User: The target is UPF0201 protein C4K48_12095, from Archaea.

Target sequence: MEITIRCPVHPTEDTERVKKAVETHLGDIPLGIVKHDQILEMTSTDTDRDRLSLVKQAIHEKRILAAVRTRLLKNFNDLEYTTSIHLDKQAAFVGKFRLIDNDDENPPLGSIEIHLLFTSVPLFREFLDWFCPRTKDGKVIS

Starting nanobody: QVQLVESGGGLVQAEGSLRLSCLVSGDDIDFLLIGWYRQAPGKQREFVARISDEDDPEYADSVRGRFTISKDNSKKTLYLQMGSLQPEDTAVYYCRLYSYGDYWGQGTQVTVSS

Nothing here is measured; every structure and every effect on binding is a model's prediction.

With each chain numbered sequentially, if we introduce D53E and G101T into the binder, should we expect it to improve?

Expert: No, expect a steep decline. In the starting design, our baseline, binder D53 in CDR2 forms a salt bridge with target R69, while G101 in CDR3 makes no lasting contact. The mutant has no reliable pose, so neither mutation can be singled out.

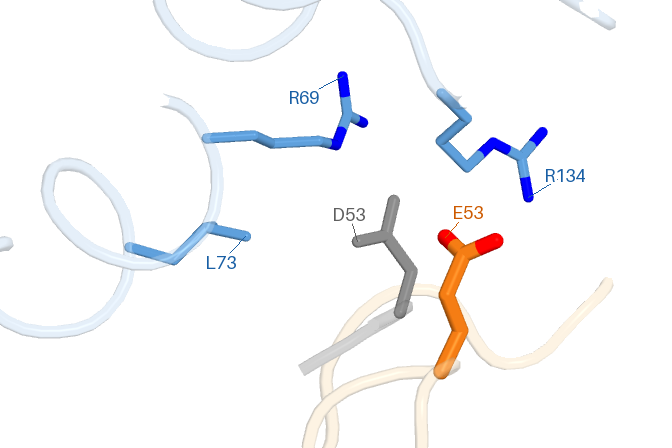
D53E is overlaid on the baseline pose near target R69, L73 and R134, with the old side chain gray, the new one orange and target residues blue. Throughout, dashed lines are the polar contacts of just the one model drawn; the text goes by what most predictions agree on, which may be fewer bonds.

User: What do L32V and R96S do to affinity?

Expert: They sharply lower predicted affinity. Binder L32 in CDR1 nestles against target L73, F124, R125 and L128, and R96 in CDR3 pairs with target D78. Valine has less reach and serine lacks the charge, so either could contribute, though the mutant's placement is uncertain.

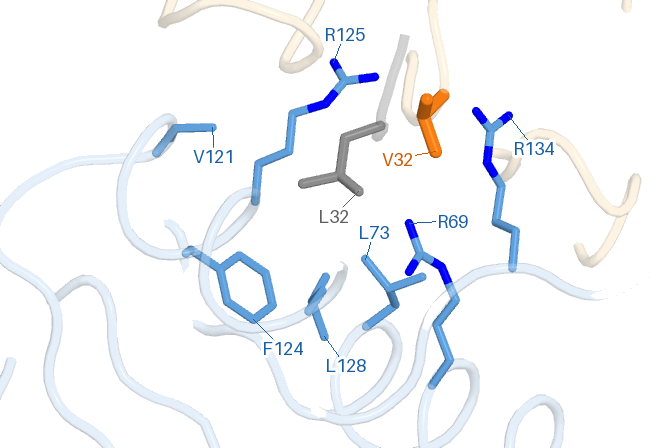
L32V is overlaid on the baseline pose among target L73, F124, R125 and L128.

User: Which direction does affinity move with R50L?

Expert: Far downward, in the prediction. Binder R50 in CDR2 hydrogen-bonds to the target backbone at L73, K74 and F76. A leucine side chain cannot donate those bonds, which may be why no convincing pose emerges.

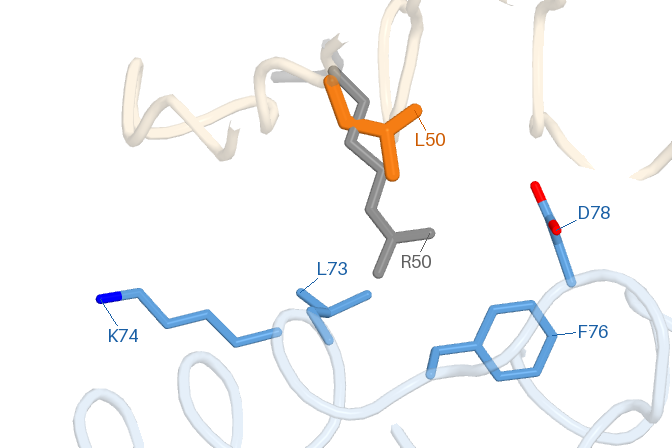
R50L is overlaid on the baseline pose beside target L73, K74, F76 and D78.

User: Is binding diminished in the S52D mutant?

Expert: Yes, predicted binding is greatly diminished. Binder S52 in CDR2 rests against target L73. A charge beside that hydrophobic side chain is plausibly costly, but the mutant cannot be placed with confidence.

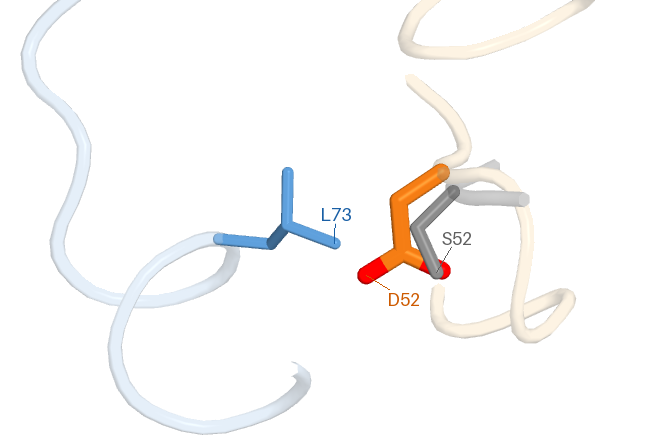
S52D is shown beside target L73.

User: Should we expect an improvement from R96Y with Y100E?

Expert: No, expect a large decline. In CDR3, tyrosine cannot keep R96's salt bridge to target D78, and glutamate replaces the ring lying against target R125. Any attraction to that arginine seems insufficient to compensate, although there is no dependable pose to inspect.

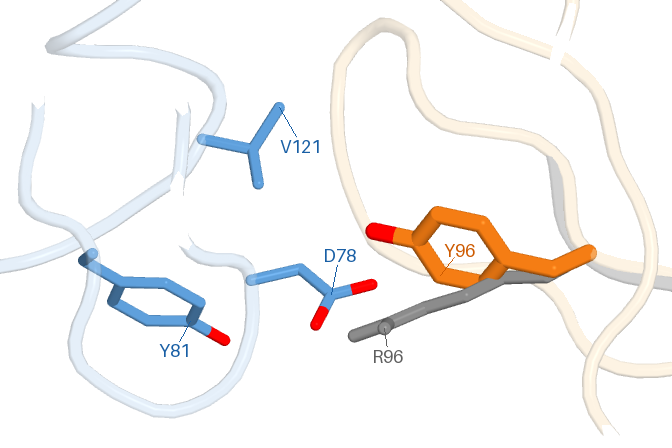
R96Y is overlaid on the baseline pose near target D78, Y81 and V121.

User: What do L32I and E54D do to affinity?

Expert: Nothing meaningful; predicted affinity holds steady, and the baseline stays. Binder I32 touches the same target residues as leucine. In CDR2, the shorter D54 gives up the packing and salt bridge with target R69 and only grazes target T70. Binder F31 gains a backbone hydrogen bond to target R134, perhaps offsetting that loss.

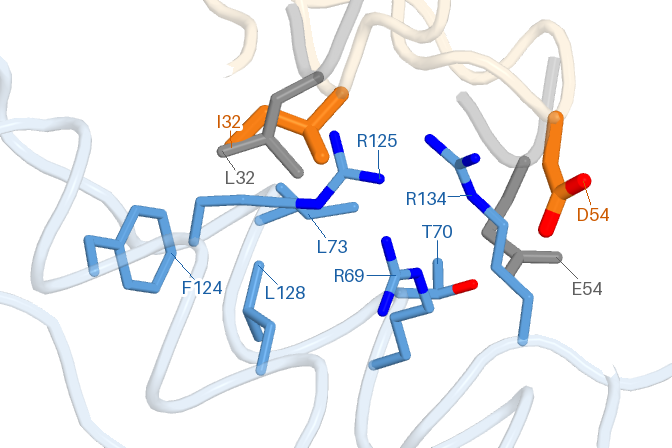
L32I and E54D are shown with target R69, T70, L73, F124 and L128.

User: Which way does affinity move with D102M?

Expert: Steeply downward, by prediction. Binder D102 in CDR3 only brushes target Y81, and the mutant has no trustworthy pose. So faint a contact does not explain the drop.

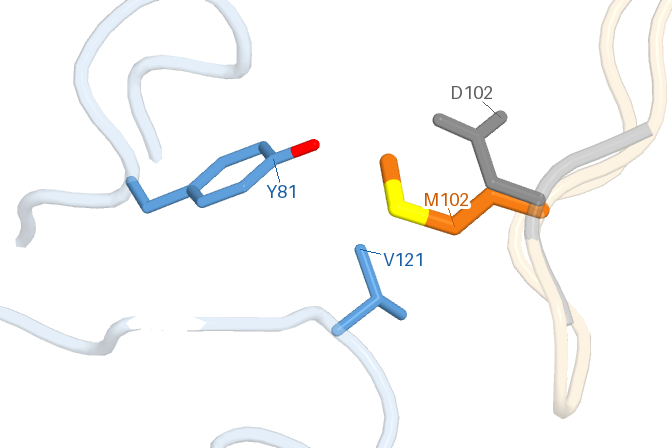
D102M is overlaid on the baseline pose near target Y81 and V121.

User: Is binding diminished with S99L and Y100I?

Expert: Yes, it is predicted to be much weaker. In CDR3, S99 skims target V121 and R125, while binder Y100 lies against that same arginine. Losing the ring or crowding the loop could be responsible, but the mutant's position is unresolved.

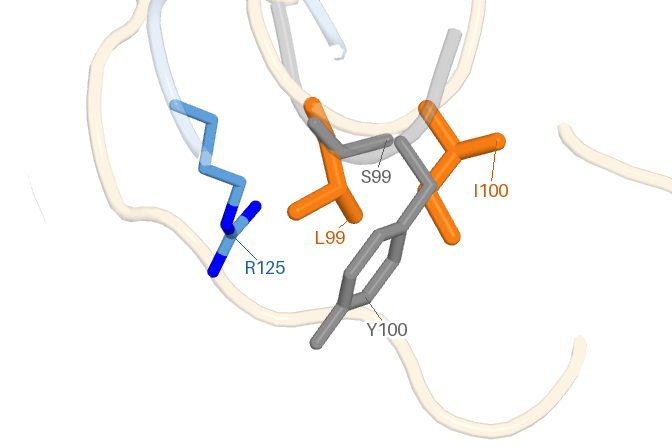
S99L and Y100I are overlaid on the baseline pose beside target R125.

User: If we introduce R50F, should the binder improve?

Expert: No, expect a severe decline, with no reliable pose. Like leucine, phenylalanine cannot replace arginine's hydrogen bonds to the target backbone. This suggests that the position needs hydrogen-bond donors more than hydrophobic bulk.

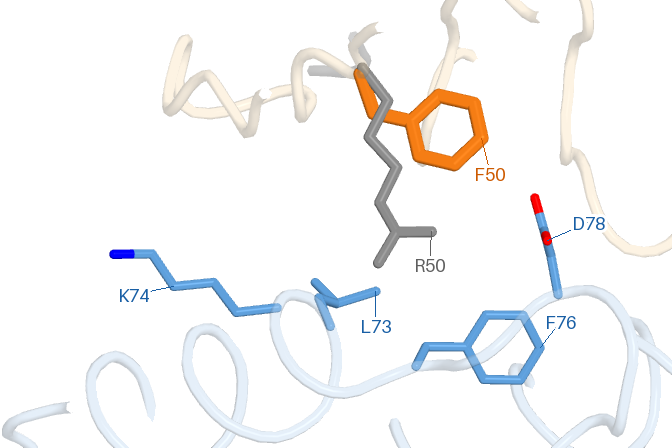
R50F is overlaid on the baseline pose beside target L73, K74, F76 and D78.

User: What do L32F and E58Q do to affinity?

Expert: They raise predicted affinity, and this mutant becomes the baseline. Binder F32 keeps leucine's partners and also reaches target V121. In CDR2, Q58 settles against target K74, which glutamate hardly touches.

Meanwhile, binder D30 loses its backbone hydrogen bond to target R125 and its salt bridge to target R134, and binder R50 releases the backbone of target K74. Fuller packing may outweigh these losses, though the mutations share the credit.

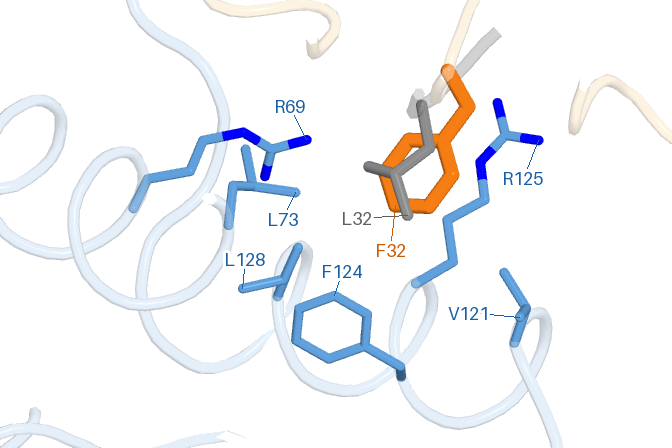
L32F is shown among target L73, V121, F124, R125 and L128.

User: Which direction does affinity move with E54Y and Y98A?

Expert: Upward, as modelled, so both join the baseline. Binder Y54 gives up the salt bridge to target R69 but still leans on target R69 and L73, adding A66 and R134. In CDR3, A98 keeps target V121 and loses target D78.

Binder Y37 now meets target L79, binder R96 bonds to the backbone of target D78, and binder D102 meets target P122. Binder D56 leaves target T70, and binder S99 loses a backbone hydrogen bond to target R125. The new ring may cover more surface while alanine lets its neighbours approach, but neither effect is isolated.

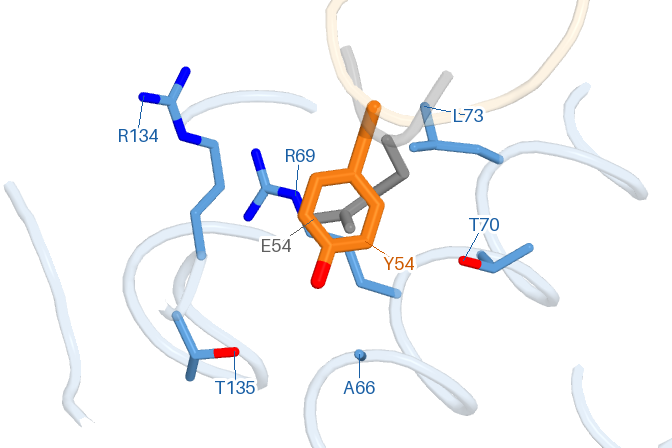
E54Y is shown with target A66, R69, L73 and R134.

User: Is binding diminished by D53E alone?

Expert: No; predicted binding is enhanced, and the mutation enters the baseline. Binder E53 retains the salt bridge with target R69, and its extra methylene apparently lets it reach target L73 and R134. The first mutant's decline may therefore reflect G101T or the different surrounding residues.

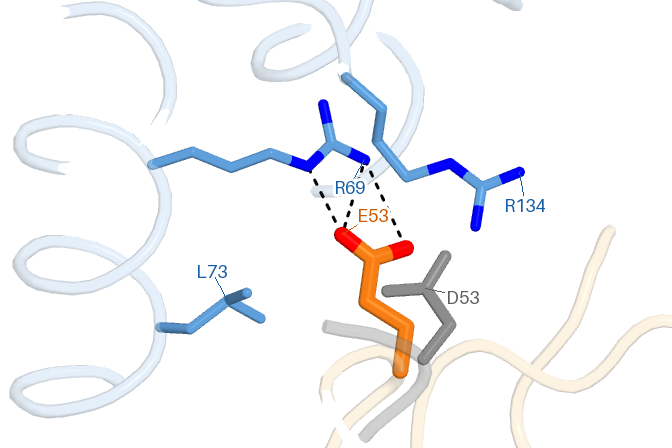
D53E is shown with target R69, L73 and R134.

User: Should we expect D56S with G101T to improve the binder?

Expert: No, expect a decline. Binder position 56 has no stable contact either way, and T101, like glycine, merely grazes target P122. Binder D102 loses its packing there, possibly because threonine restricts the shape of CDR3.

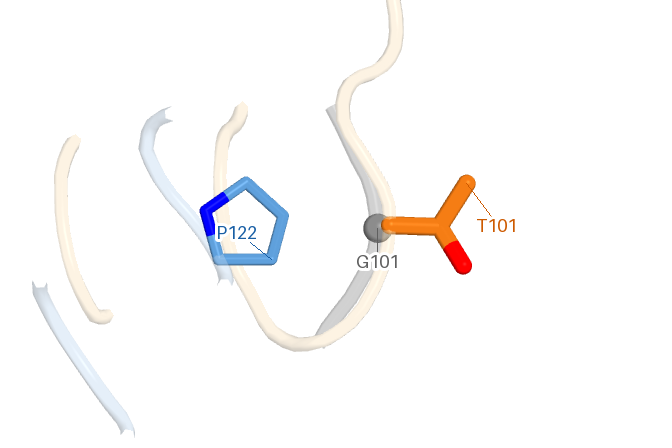
G101T is shown near target P122.

User: What does G101T do to affinity when paired with P57T?

Expert: The pair lowers predicted affinity. Binder position 57 in CDR2 has no persistent contact before or after, and position 101 still just brushes target P122, so the contacts offer no explanation. Every mutant containing G101T declines, which implicates it without isolating it.

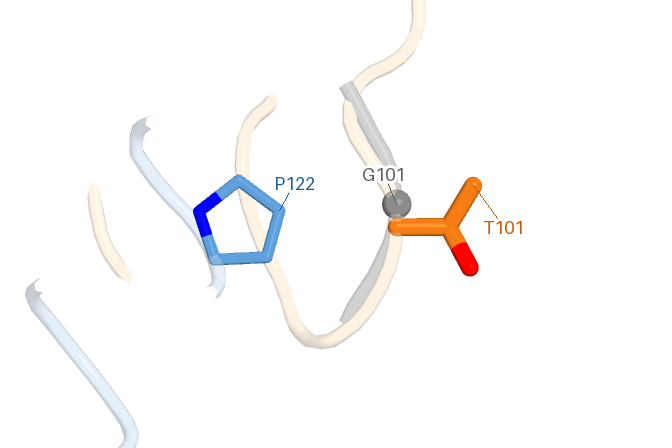
G101T is shown beside target P122.

User: Which way does affinity move with F32L and D102T?

Expert: Downward, according to the prediction. Binder L32 loses target L73 and V121, while binder T102 trades packing against target P122 for a glancing touch on V121. Binder R50 also loses a salt bridge to target D78. Binder D30 regains its bonds to target R125 and R134, and binder L33 meets target L73, apparently without making up the difference.

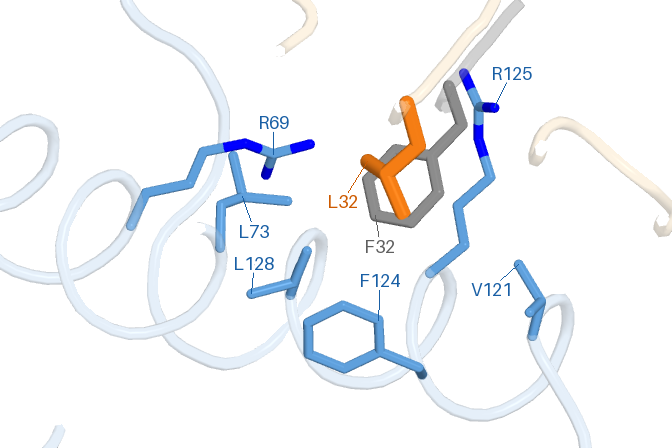
F32L is shown among target L73, V121, F124, R125 and L128.

User: Is binding diminished with S99Q and Y100I?

Expert: Yes, expected binding is diminished. Binder Q99, like serine, only skims target P122 and R125. Binder I100 loses tyrosine's close fit against target R125, and binder D102 slips off target P122. Both mutants with Y100I decline, suggesting that a flat ring suits the arginine, although both also alter position 99.

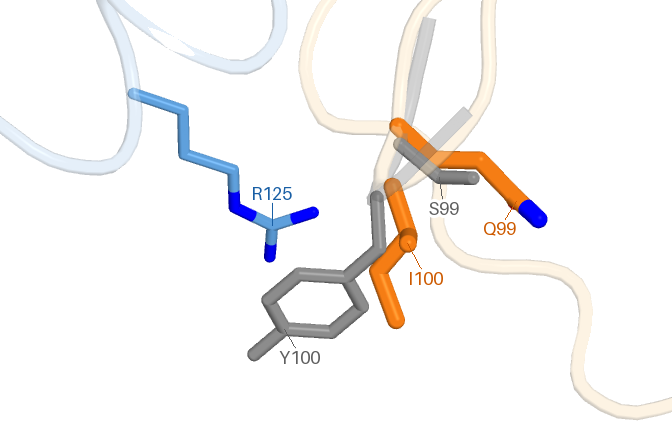
Y100I and S99Q are shown beside target R125.

User: Which design is best overall, and what does this target want from a binder?

Expert: The best carries L32F, D53E, E54Y, E58Q and Y98A. It is predicted to bind far better than the start, with a confidently modelled interface.

Its sequence is: QVQLVESGGGLVQAEGSLRLSCLVSGDDIDFFLIGWYRQAPGKQREFVARISEYDDPQYADSVRGRFTISKDNSKKTLYLQMGSLQPEDTAVYYCRLASYGDYWGQGTQVTVSS

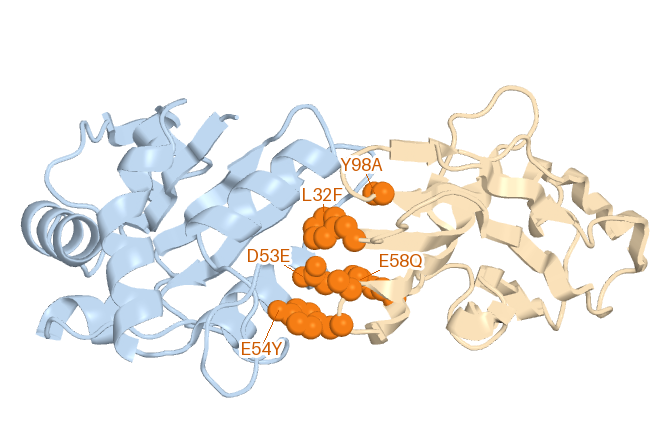
The whole final complex shows the target in pale blue and the binder in pale orange, with side chains that differ from the start as orange spheres.

The predictions favor a large hydrophobic side chain at binder position 32, where phenylalanine spans the helical patch of target L73, V121, F124, R125 and L128. Near target R69 and L73, they favor the longer acid at binder 53 and tyrosine at 54. Only D53E earns its gain alone; binder F32 arrives with Q58, which finally hydrogen-bonds to the backbone of target K74, and binder Y54 arrives with the small A98.

Along the target's loop, they favor keeping binder R50 and R96, which both hydrogen-bond to the target backbone and pair with target D78. Binder framework residue Y37 also hydrogen-bonds to that aspartate and, with W104, covers target L79. Target R125 takes a salt bridge from binder D30 and packing from binder Y100.

They disfavor hydrophobic replacements at binder 50, aspartate at 52 and methionine at 102. More tentatively, since the evidence comes from paired mutations, they also disfavor giving up binder R96, the ring of Y100 or the flexibility of G101.